# Exploring a nanobody against dihydrofolate reductase

Target, dihydrofolate reductase: MNLTIIAAISKNNVIGKYGEIPWYIPEDIKRFKDITFNHPVIMGRKTYESLSEKFKPLPGRKNIVLSNTLNEQSGIYLARNIEQAIGFTDNKDSFIIGGGEIYKKFLPFSNKLEITRVNQNVFGDILFPEINFSEWDLINREDRGFYSFLTYLRKNQQF

Starting nanobody, numbered sequentially along the chain: QVQLQESGGGLVQPGGSLRLSCAASGFTFSSYSMSWVRQAPGEGREWVSTILRSGGSTYYADSVEGRFTIARDNVKNTLYLLMDSLKSDDTAVYYCARVHRFQPDDEDGYWGQGTQVTVSS

Predicted starting complex, target first:
């Protein structure tokens, strides 16, 4: 089963935080919904709390929230650690949707990356974790001018 | 109901200035990043500028950086675009848009009528 990081990343490695993005790419917003719909999604507390009432929990997706401080509530699967969050996926193809600390925590456990590379430098506080490209194969690239959609699979490696 | 209403466009000479406004209603304005996009005849929509929720961070397309300034007033639910040193290539209808990565609008988005900016000698 795939545990996929889905992220939009600037030329200088900046990501949005808590649903904010510094660019306007409606194709990417639609792509995010289309790819993740009907799949479990894993997010941090601040990303979940950034959602408005209409979108809390994200419709059509099993919402898994990793937090040590959030109280149990209807509509989400509350995980206290990484193993619990992965357990809630029930071995279904699942997506890590952020924020930055969640990307960092789940990158070692992820086998697929769905990256929107935005070919603009932006100033921002939150960086995407460094990728060791020797561990990843680029299997698809769709260019759109100032941005591209990139799909990576983790190379098969024995531990 | 989400409404966005653009104003402030007009006919100006090259090198001129304009101030665009976008009045927002029907949603919590302060919970969205806001963008200006523009569309010239026969072209697709082109991103111009984005301002984050708090107003502290602003971003510009390369074609307008240094000439345009985006601003917002979260008390008045209003977005602004201050345009200086206008060029003929800036001729377009200008629209504002709300943006949130996890909260997509309905299929076509919420668009006002836009405001026409025409730069000609």
């Amino acid at each position: 089963m795939n545990l996929t990081i889905i992220a939009a990343i600037s030329k200088n490695n900046v990501i949005g935080k808590y649903g904010e993005i510094p660019w306007y790419i409606p194709e990417d917003i639609k792509r995010f919904k289309d790819i993740t719909f009907n799949h479990p999604v894993i997010m941090g507390r601040k990303t979940y709390e950034s959602l408005s009432e209409k979108f809390k929990p994200l419709p059509g997706r099993k919402n898994i929230v990793l937090s040590n401080t959030l109280n149990e509530q209807s509509g989400i699967y509350l995980a206290r650690n990484i193993e619990q969050a992965i357990g809630f996926t029930d071995n279904k193809d699942s997506f890590i949707i952020g924020g930055g600390e969640i990307y960092k925590k789940f990158l070692p456990f992820s086998n697929k990356l769905e990256i929107t590379r935005v070919n603009q430098n932006v100033f921002g506080d939150i960086l995407f974790p460094e990728i060791n490209f020797s561990e990843w194969d680029l299997i698809n690239r769709e260019d759109r001018g100032f941005y591209s959609f990139l799909t990576y699979l983790r190379k098969n490696q024995q531990f | 109901q989400v409404q966005l209403q653009e104003s402030g466009g007009g006919l100006v000479q090259p090198g001129g200035s304009l101030r665009l406004s976008c009045a927002a209603s029907g949603f919590t304005f302060s919970s969205y990043s806001m963008s200006w996009v523009r569309q010239a005849p026969g072209e697709g929509r082109e991103w111009v500028s984005t301002i984050l929720r708090s107003g502290g961070s602003t971003y510009y397309a390369d074609s307008v950086e240094g000439r345009f300034t985006i601003a917002r007033d979260n008390v008045k639910n209003t977005l602004y675009l201050l345009m200086d040193s206008l060029k003929s290539d800036d001729t377009a209808v200008y629209y504002c848009a709300r943006v949130h990565r996890f909260q997509p609008d309905d299929e076509d988005g919420y668009w006002g009528q836009g405001t026409q900016v025409t730069v000609s000698s």

All structures here are predicted, and every binding outcome is computed from them rather than measured.

## Ser33→Arg/Arg101→Leu

Q: The nanobody's Ser33 grazes target Glu20 and Ile21, while its Arg101 hydrogen-bonds to target Ile6, Gly19 and Tyr103. What happens with arginine at 33 and leucine at 101?

A: The variant is predicted to bind far worse, with no reliable pose. Either replacement could be responsible. The starting design remains the incumbent, the best so far and the basis for the next variant.

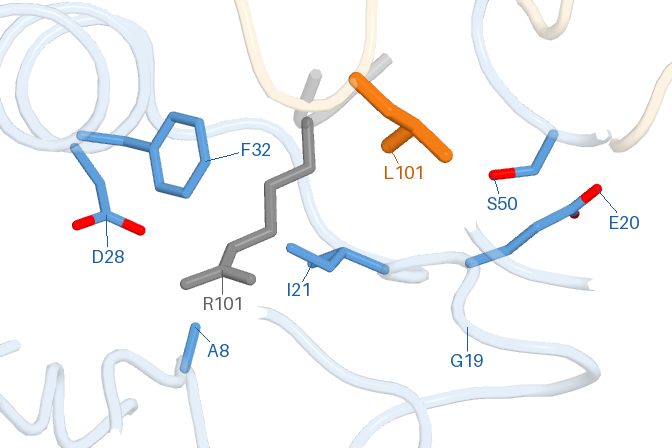
Arg101→Leu near target Gly19, Ile21 and Phe32, with the old side chain gray, the new orange and target residues blue. Each close-up shows one of several predicted models, with close polar atoms joined by dashes; the text counts only contacts that most of the models share.

## Pro104→Phe

Q: Pro104, in CDR3, rests against target Ile29, Lys33 and Phe55. How does phenylalanine compare?

A: It is predicted to bind more tightly and joins the incumbent. Phe104 lies against target Ile29 and Lys30, where its ring may cover more nonpolar helix surface. Arg101 loses its bond to target Tyr103.

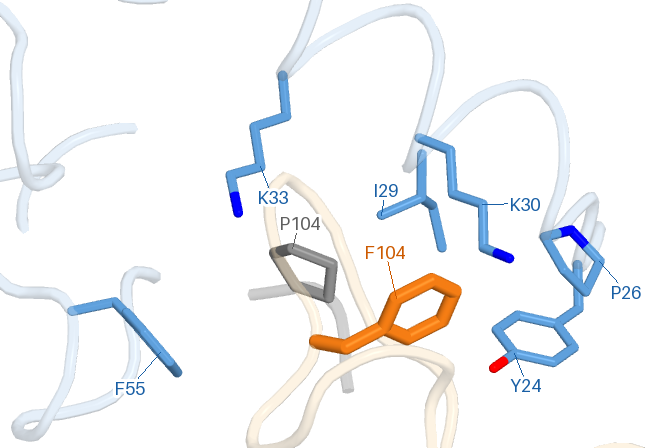
Pro104→Phe beside target Ile29, Lys30 and Lys33.

## Ser33→Ile

Q: Ser33, in CDR1, now hydrogen-bonds to target Glu20. What does isoleucine do here?

A: Predicted binding is far weaker, and no convincing pose emerges. Losing the hydroxyl without a compensating contact is a plausible cause.

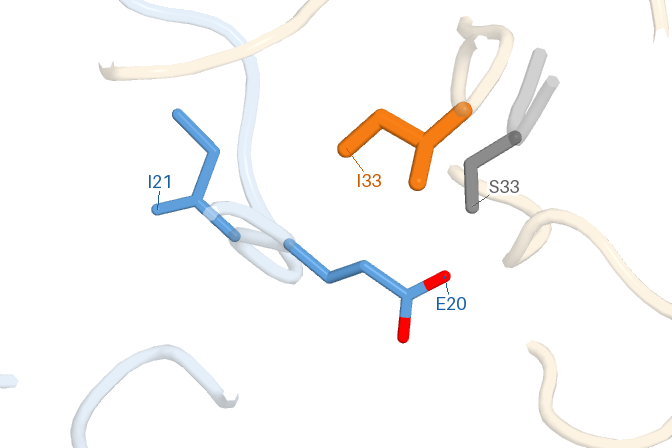
Ser33→Ile beside target Glu20 and Ile21.

## Tyr59→Arg/Asp108→Phe

Q: CDR2's Tyr59 touches target Pro22, Val122 and Phe123, bonding to the Phe123 backbone. CDR3's Asp108 has no regular partner. What if they become arginine and phenylalanine?

A: This pair is predicted to bind much worse and cannot be placed reliably. Arginine may suit that nonpolar patch poorly, though neither replacement is tested alone.

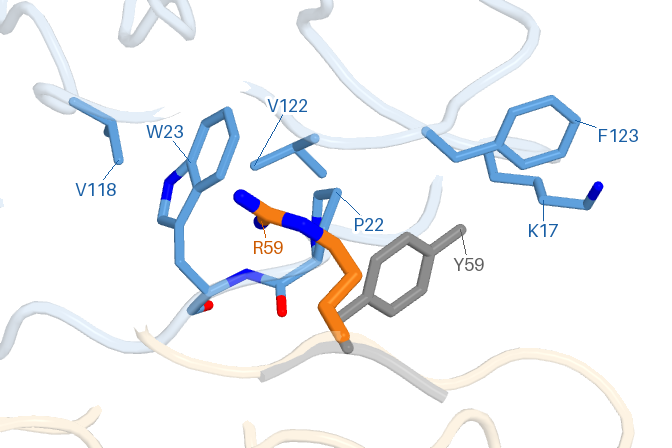
Tyr59→Arg, overlaid on the earlier pose, near target Pro22, Val122 and Phe123.

## Leu52→His/Ser57→Tyr

Q: In CDR2, Leu52 leans on target Glu20, while Ser57 makes no lasting contact. How do histidine and tyrosine fare?

A: Together they are predicted to bind far more weakly. There is no dependable pose, and the old contacts do not explain the drop.

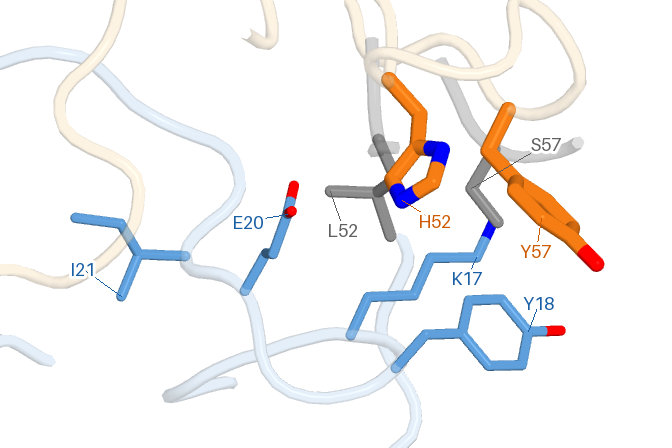
Leu52→His/Ser57→Tyr near target Lys17, Tyr18 and Glu20.

## Arg101→Tyr/Asp105→Trp

Q: In CDR3, Arg101 meets target Gly19 and Ile21, and Asp105 meets target Phe55. What follows from making both aromatic?

A: Much worse binding is predicted, with the pose unresolved. Added bulk or lost charge at either position could be the cause.

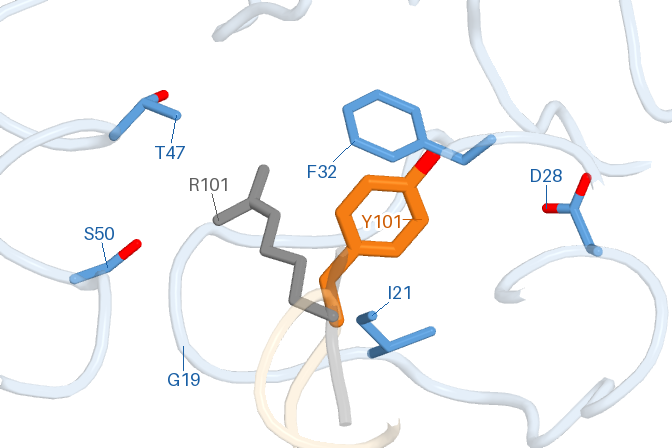
Arg101→Tyr near target Gly19, Ile21 and Asp28.

## Ser33→Arg

Q: Ser33 bonds to the acidic target Glu20. What does arginine do on its own?

A: The variant is predicted to bind far worse and lacks a credible pose, so a nearby opposite charge is apparently not enough. This replacement might also account for the first variant's result.

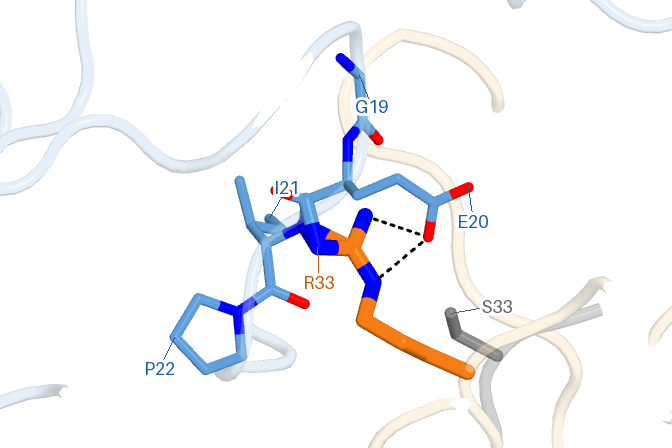
Ser33→Arg near target Glu20, Ile21 and Pro22.

## Val99→Gly

Q: CDR3's Val99 nestles against target Ile21 and Tyr24. What if its side chain is removed?

A: The nanobody is predicted to bind more weakly. Gly99 keeps neither contact and the pose shifts, suggesting that nonpolar bulk here helps seat the loop.

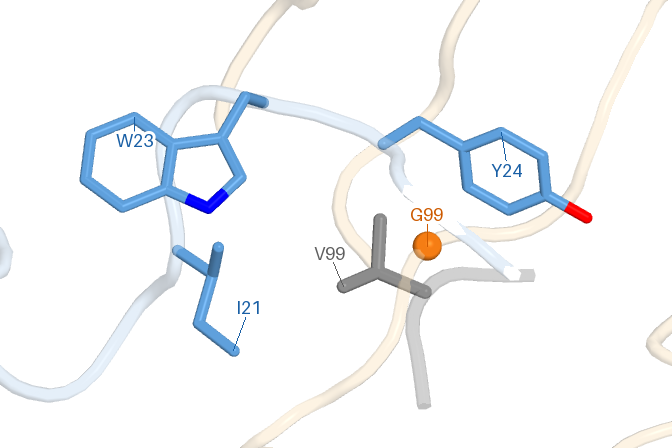
Val99→Gly beside target Ile21, Trp23 and Tyr24.

## Ser57→Gln

Q: Ser57 has no consistent target contact. What about the longer glutamine?

A: Predicted binding is about the same, so the incumbent stays. Gln57 finds no partner either, which probably explains the tolerance.

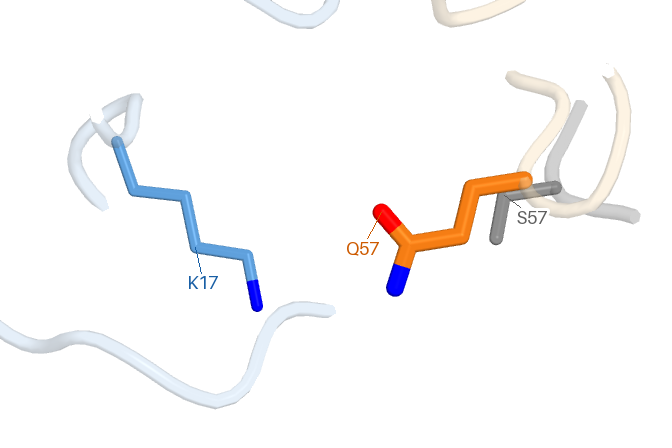
Ser57→Gln near target Lys17.

## Arg53→Lys/Phe102→Gly/Phe104→Ile

Q: CDR2's Arg53 forms a salt bridge with target Glu20. Phe102 touches target Phe32, Thr47, Leu51 and Ile97, and Phe104 touches target Ile29 and Lys30. What happens when all three change?

A: The combination is predicted to bind worse. In a shifted pose, Lys53 lacks the salt bridge, Gly102 has no stable contact, and Ile104 moves to target Phe32 and Leu58. Lost packing at 102 may contribute, but is not isolated.

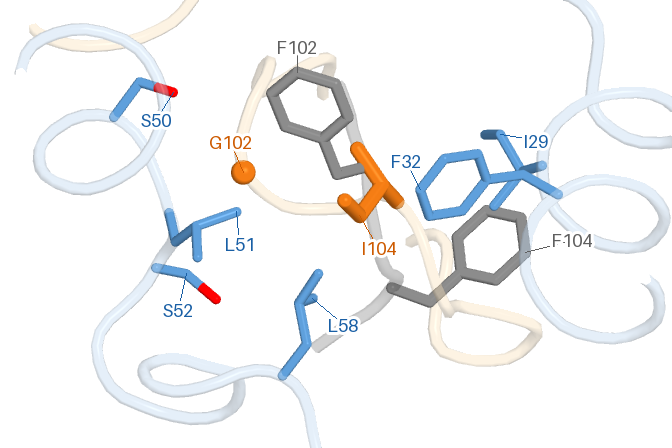
Phe102→Gly/Phe104→Ile near target Phe32, Leu51 and Leu58, with the old binder overlaid on the new pose.

## Val99→Ile/Arg101→Gln/Phe104→Pro

Q: Val99 contacts target Ile21 and Tyr24, Arg101 target Gly19 and Ile21, and Phe104 target Ile29 and Lys30. How does this triple replacement fare?

A: It is predicted to bind far more weakly. The pose moves, with Ile99 and Gln101 keeping their neighbors while Pro104 meets target Phe55 instead of the helix. Undoing the earlier gain and removing arginine's charge may both matter.

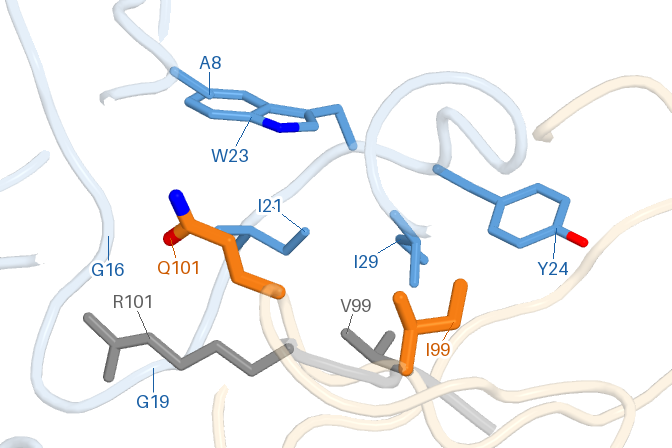
Val99→Ile/Arg101→Gln near target Gly19, Ile21 and Tyr24.

## Thr50→Phe

Q: CDR2's Thr50 sits against target Pro22 and hydrogen-bonds to its backbone. What does phenylalanine do?

A: Modelled binding is far worse, without a trustworthy pose. The ring cannot make that bond and may also crowd the site.

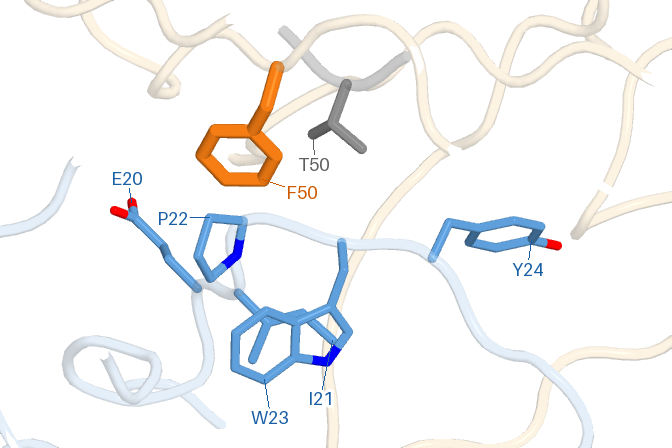
Thr50→Phe beside target Pro22, Trp23 and Tyr24.

## Arg53→His/Ala97→Lys

Q: Arg53 pairs with target Glu20, and CDR3's Ala97 touches target Tyr24. What about histidine and lysine?

A: Predicted binding is essentially unchanged, and neither is kept. His53 hydrogen-bonds to target Glu20, perhaps offsetting the lost salt bridge, while Lys97 still touches target Tyr24.

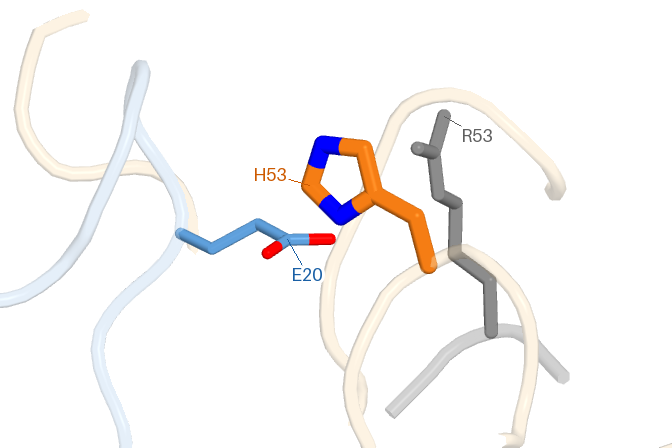
Arg53→His beside target Glu20.

## Thr50→Val

Q: Thr50 both touches and bonds to target Pro22. How does the similarly shaped valine compare?

A: It is predicted to bind much more weakly, with no reliable placement. Valine and phenylalanine differ in size but both lack the hydroxyl, which points to the hydrogen bond as the important feature.

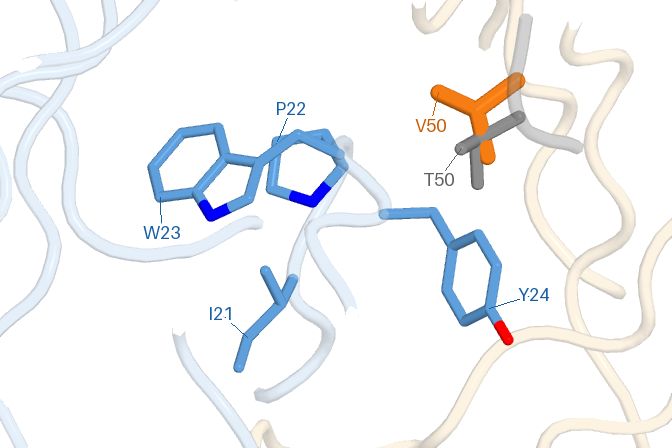
Thr50→Val beside target Ile21 and Pro22.

## His100→Phe

Q: CDR3's His100 only brushes target Ile29. What does a nonpolar ring change?

A: The variant is predicted to bind worse. Phe100 merely skims target Tyr24 and Ile29, so the contacts offer no clear explanation.

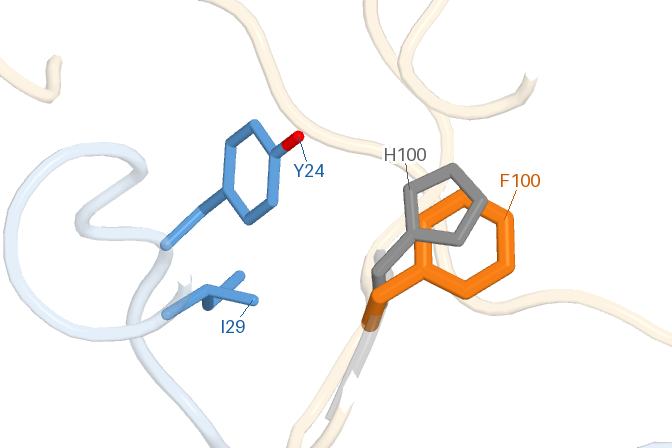
His100→Phe near target Tyr24 and Ile29.

## Leu52→Tyr/Ser57→Gly

Q: Leu52 rests on target Glu20, and Ser57 has no fixed partner. How do tyrosine and glycine fare?

A: This pair is predicted to bind better, and both enter the incumbent. Tyr52 reaches target Ile21 as well as Glu20, Gly57 stays unengaged, and Tyr59 loses its bond to target Phe123. The broader ring or a more flexible loop could be helping.

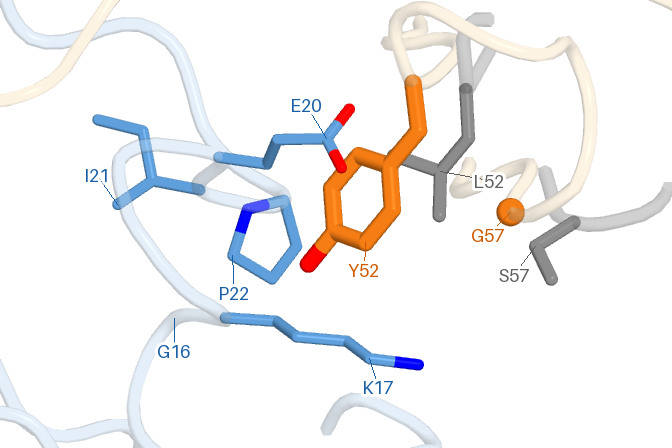
Leu52→Tyr/Ser57→Gly near target Lys17, Glu20 and Ile21.

## Ser33→Trp/Val99→Ile/Phe102→Leu

Q: Ser33 bonds to target Glu20, Val99 touches target Ile21 and Tyr24, and Phe102 sits among target Gly19, Phe32, Thr47, Leu51 and Ile97. What comes of replacing all three?

A: The variant is predicted to bind more tightly and becomes the incumbent. In a shifted pose, Trp33 spreads across target Gly16, Lys17, Glu20, Ile21, Pro22 and Gly124, and hydrogen-bonds to the Phe123 backbone. Ile99 adds a backbone bond to target Ile21, while Leu102 retains target Gly19, Phe32 and Leu51.

Tryptophan's broad ring may repay the loss of serine as isoleucine and arginine do not, although the accompanying replacements could be essential.

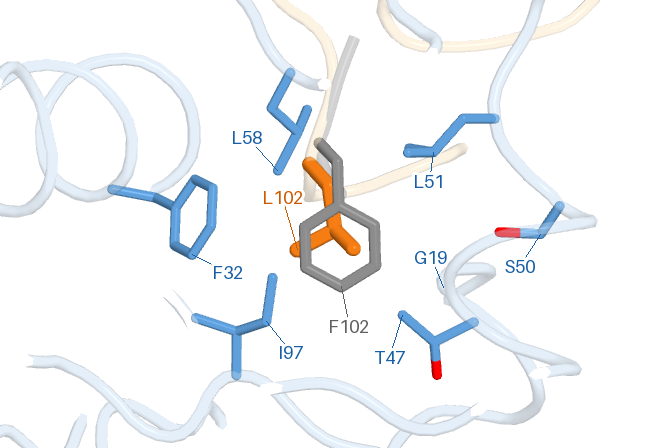
Phe102→Leu among target Gly19, Phe32 and Leu51.

## Tyr32→Lys/Gln103→Trp/Tyr110→Arg

Q: CDR1's Tyr32 now lies against target Glu20, which CDR3's Tyr110 just grazes. Gln103, also in CDR3, touches target Leu51 and Phe55 and hydrogen-bonds to the backbone and side chain of target Ser52. What do these three replacements bring?

A: The variant is predicted to bind far worse and has no dependable pose, so the incumbent stands. Tryptophan may be too bulky to preserve glutamine's bonds to target Ser52, though either tyrosine replacement could also be responsible.

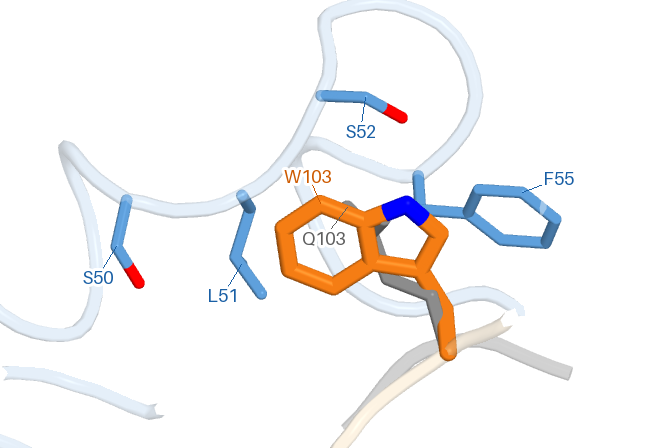
Gln103→Trp near target Leu51, Ser52 and Phe55.

## The resulting design

The best design carries Ser33→Trp/Leu52→Tyr/Ser57→Gly/Val99→Ile/Phe102→Leu/Pro104→Phe. It has a confidently modelled interface and is predicted to bind far better than the start.

Final sequence: QVQLQESGGGLVQPGGSLRLSCAASGFTFSSYWMSWVRQAPGEGREWVSTIYRSGGGTYYADSVEGRFTIARDNVKNTLYLLMDSLKSDDTAVYYCARIHRLQFDDEDGYWGQGTQVTVSS

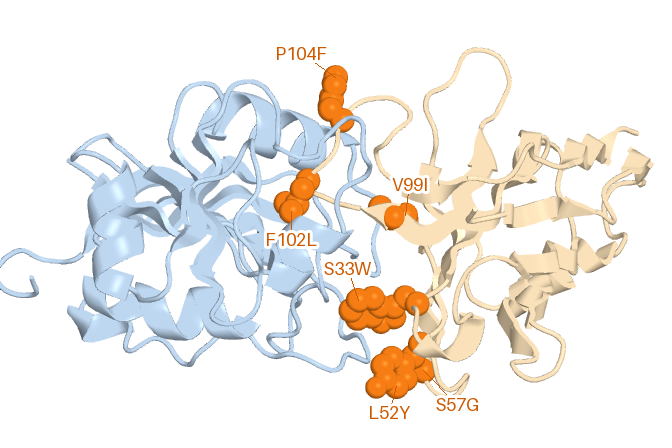
The final complex, with the target pale blue, the binder pale orange and changed side chains as orange spheres.

## What this target wants

The predictions favor nonpolar side chains in CDR3: valine or isoleucine at 99 against target Ile21 and Tyr24, leucine or phenylalanine at 102 against target Phe32 and Leu51, and phenylalanine at 104 on the helix bearing target Ile29. Framework residues Val37, Trp47 and Trp111 also surround target Tyr24.

In CDR1 and CDR2, they favor threonine at 50, bonded to the backbone of target Pro22. Trp33 and Tyr52 extend the interface toward target Phe123 and Gly124, though each is supported only in combination. Position 57 appears more forgiving.

The predictions argue against removing the hydroxyl at 50, and against glycine at 99, phenylalanine at 100, and isoleucine or arginine at 33. Keeping Tyr59, Gln103 and Arg101, which ends in a salt bridge with target Asp28, also looks prudent, although none of the three is ever replaced alone.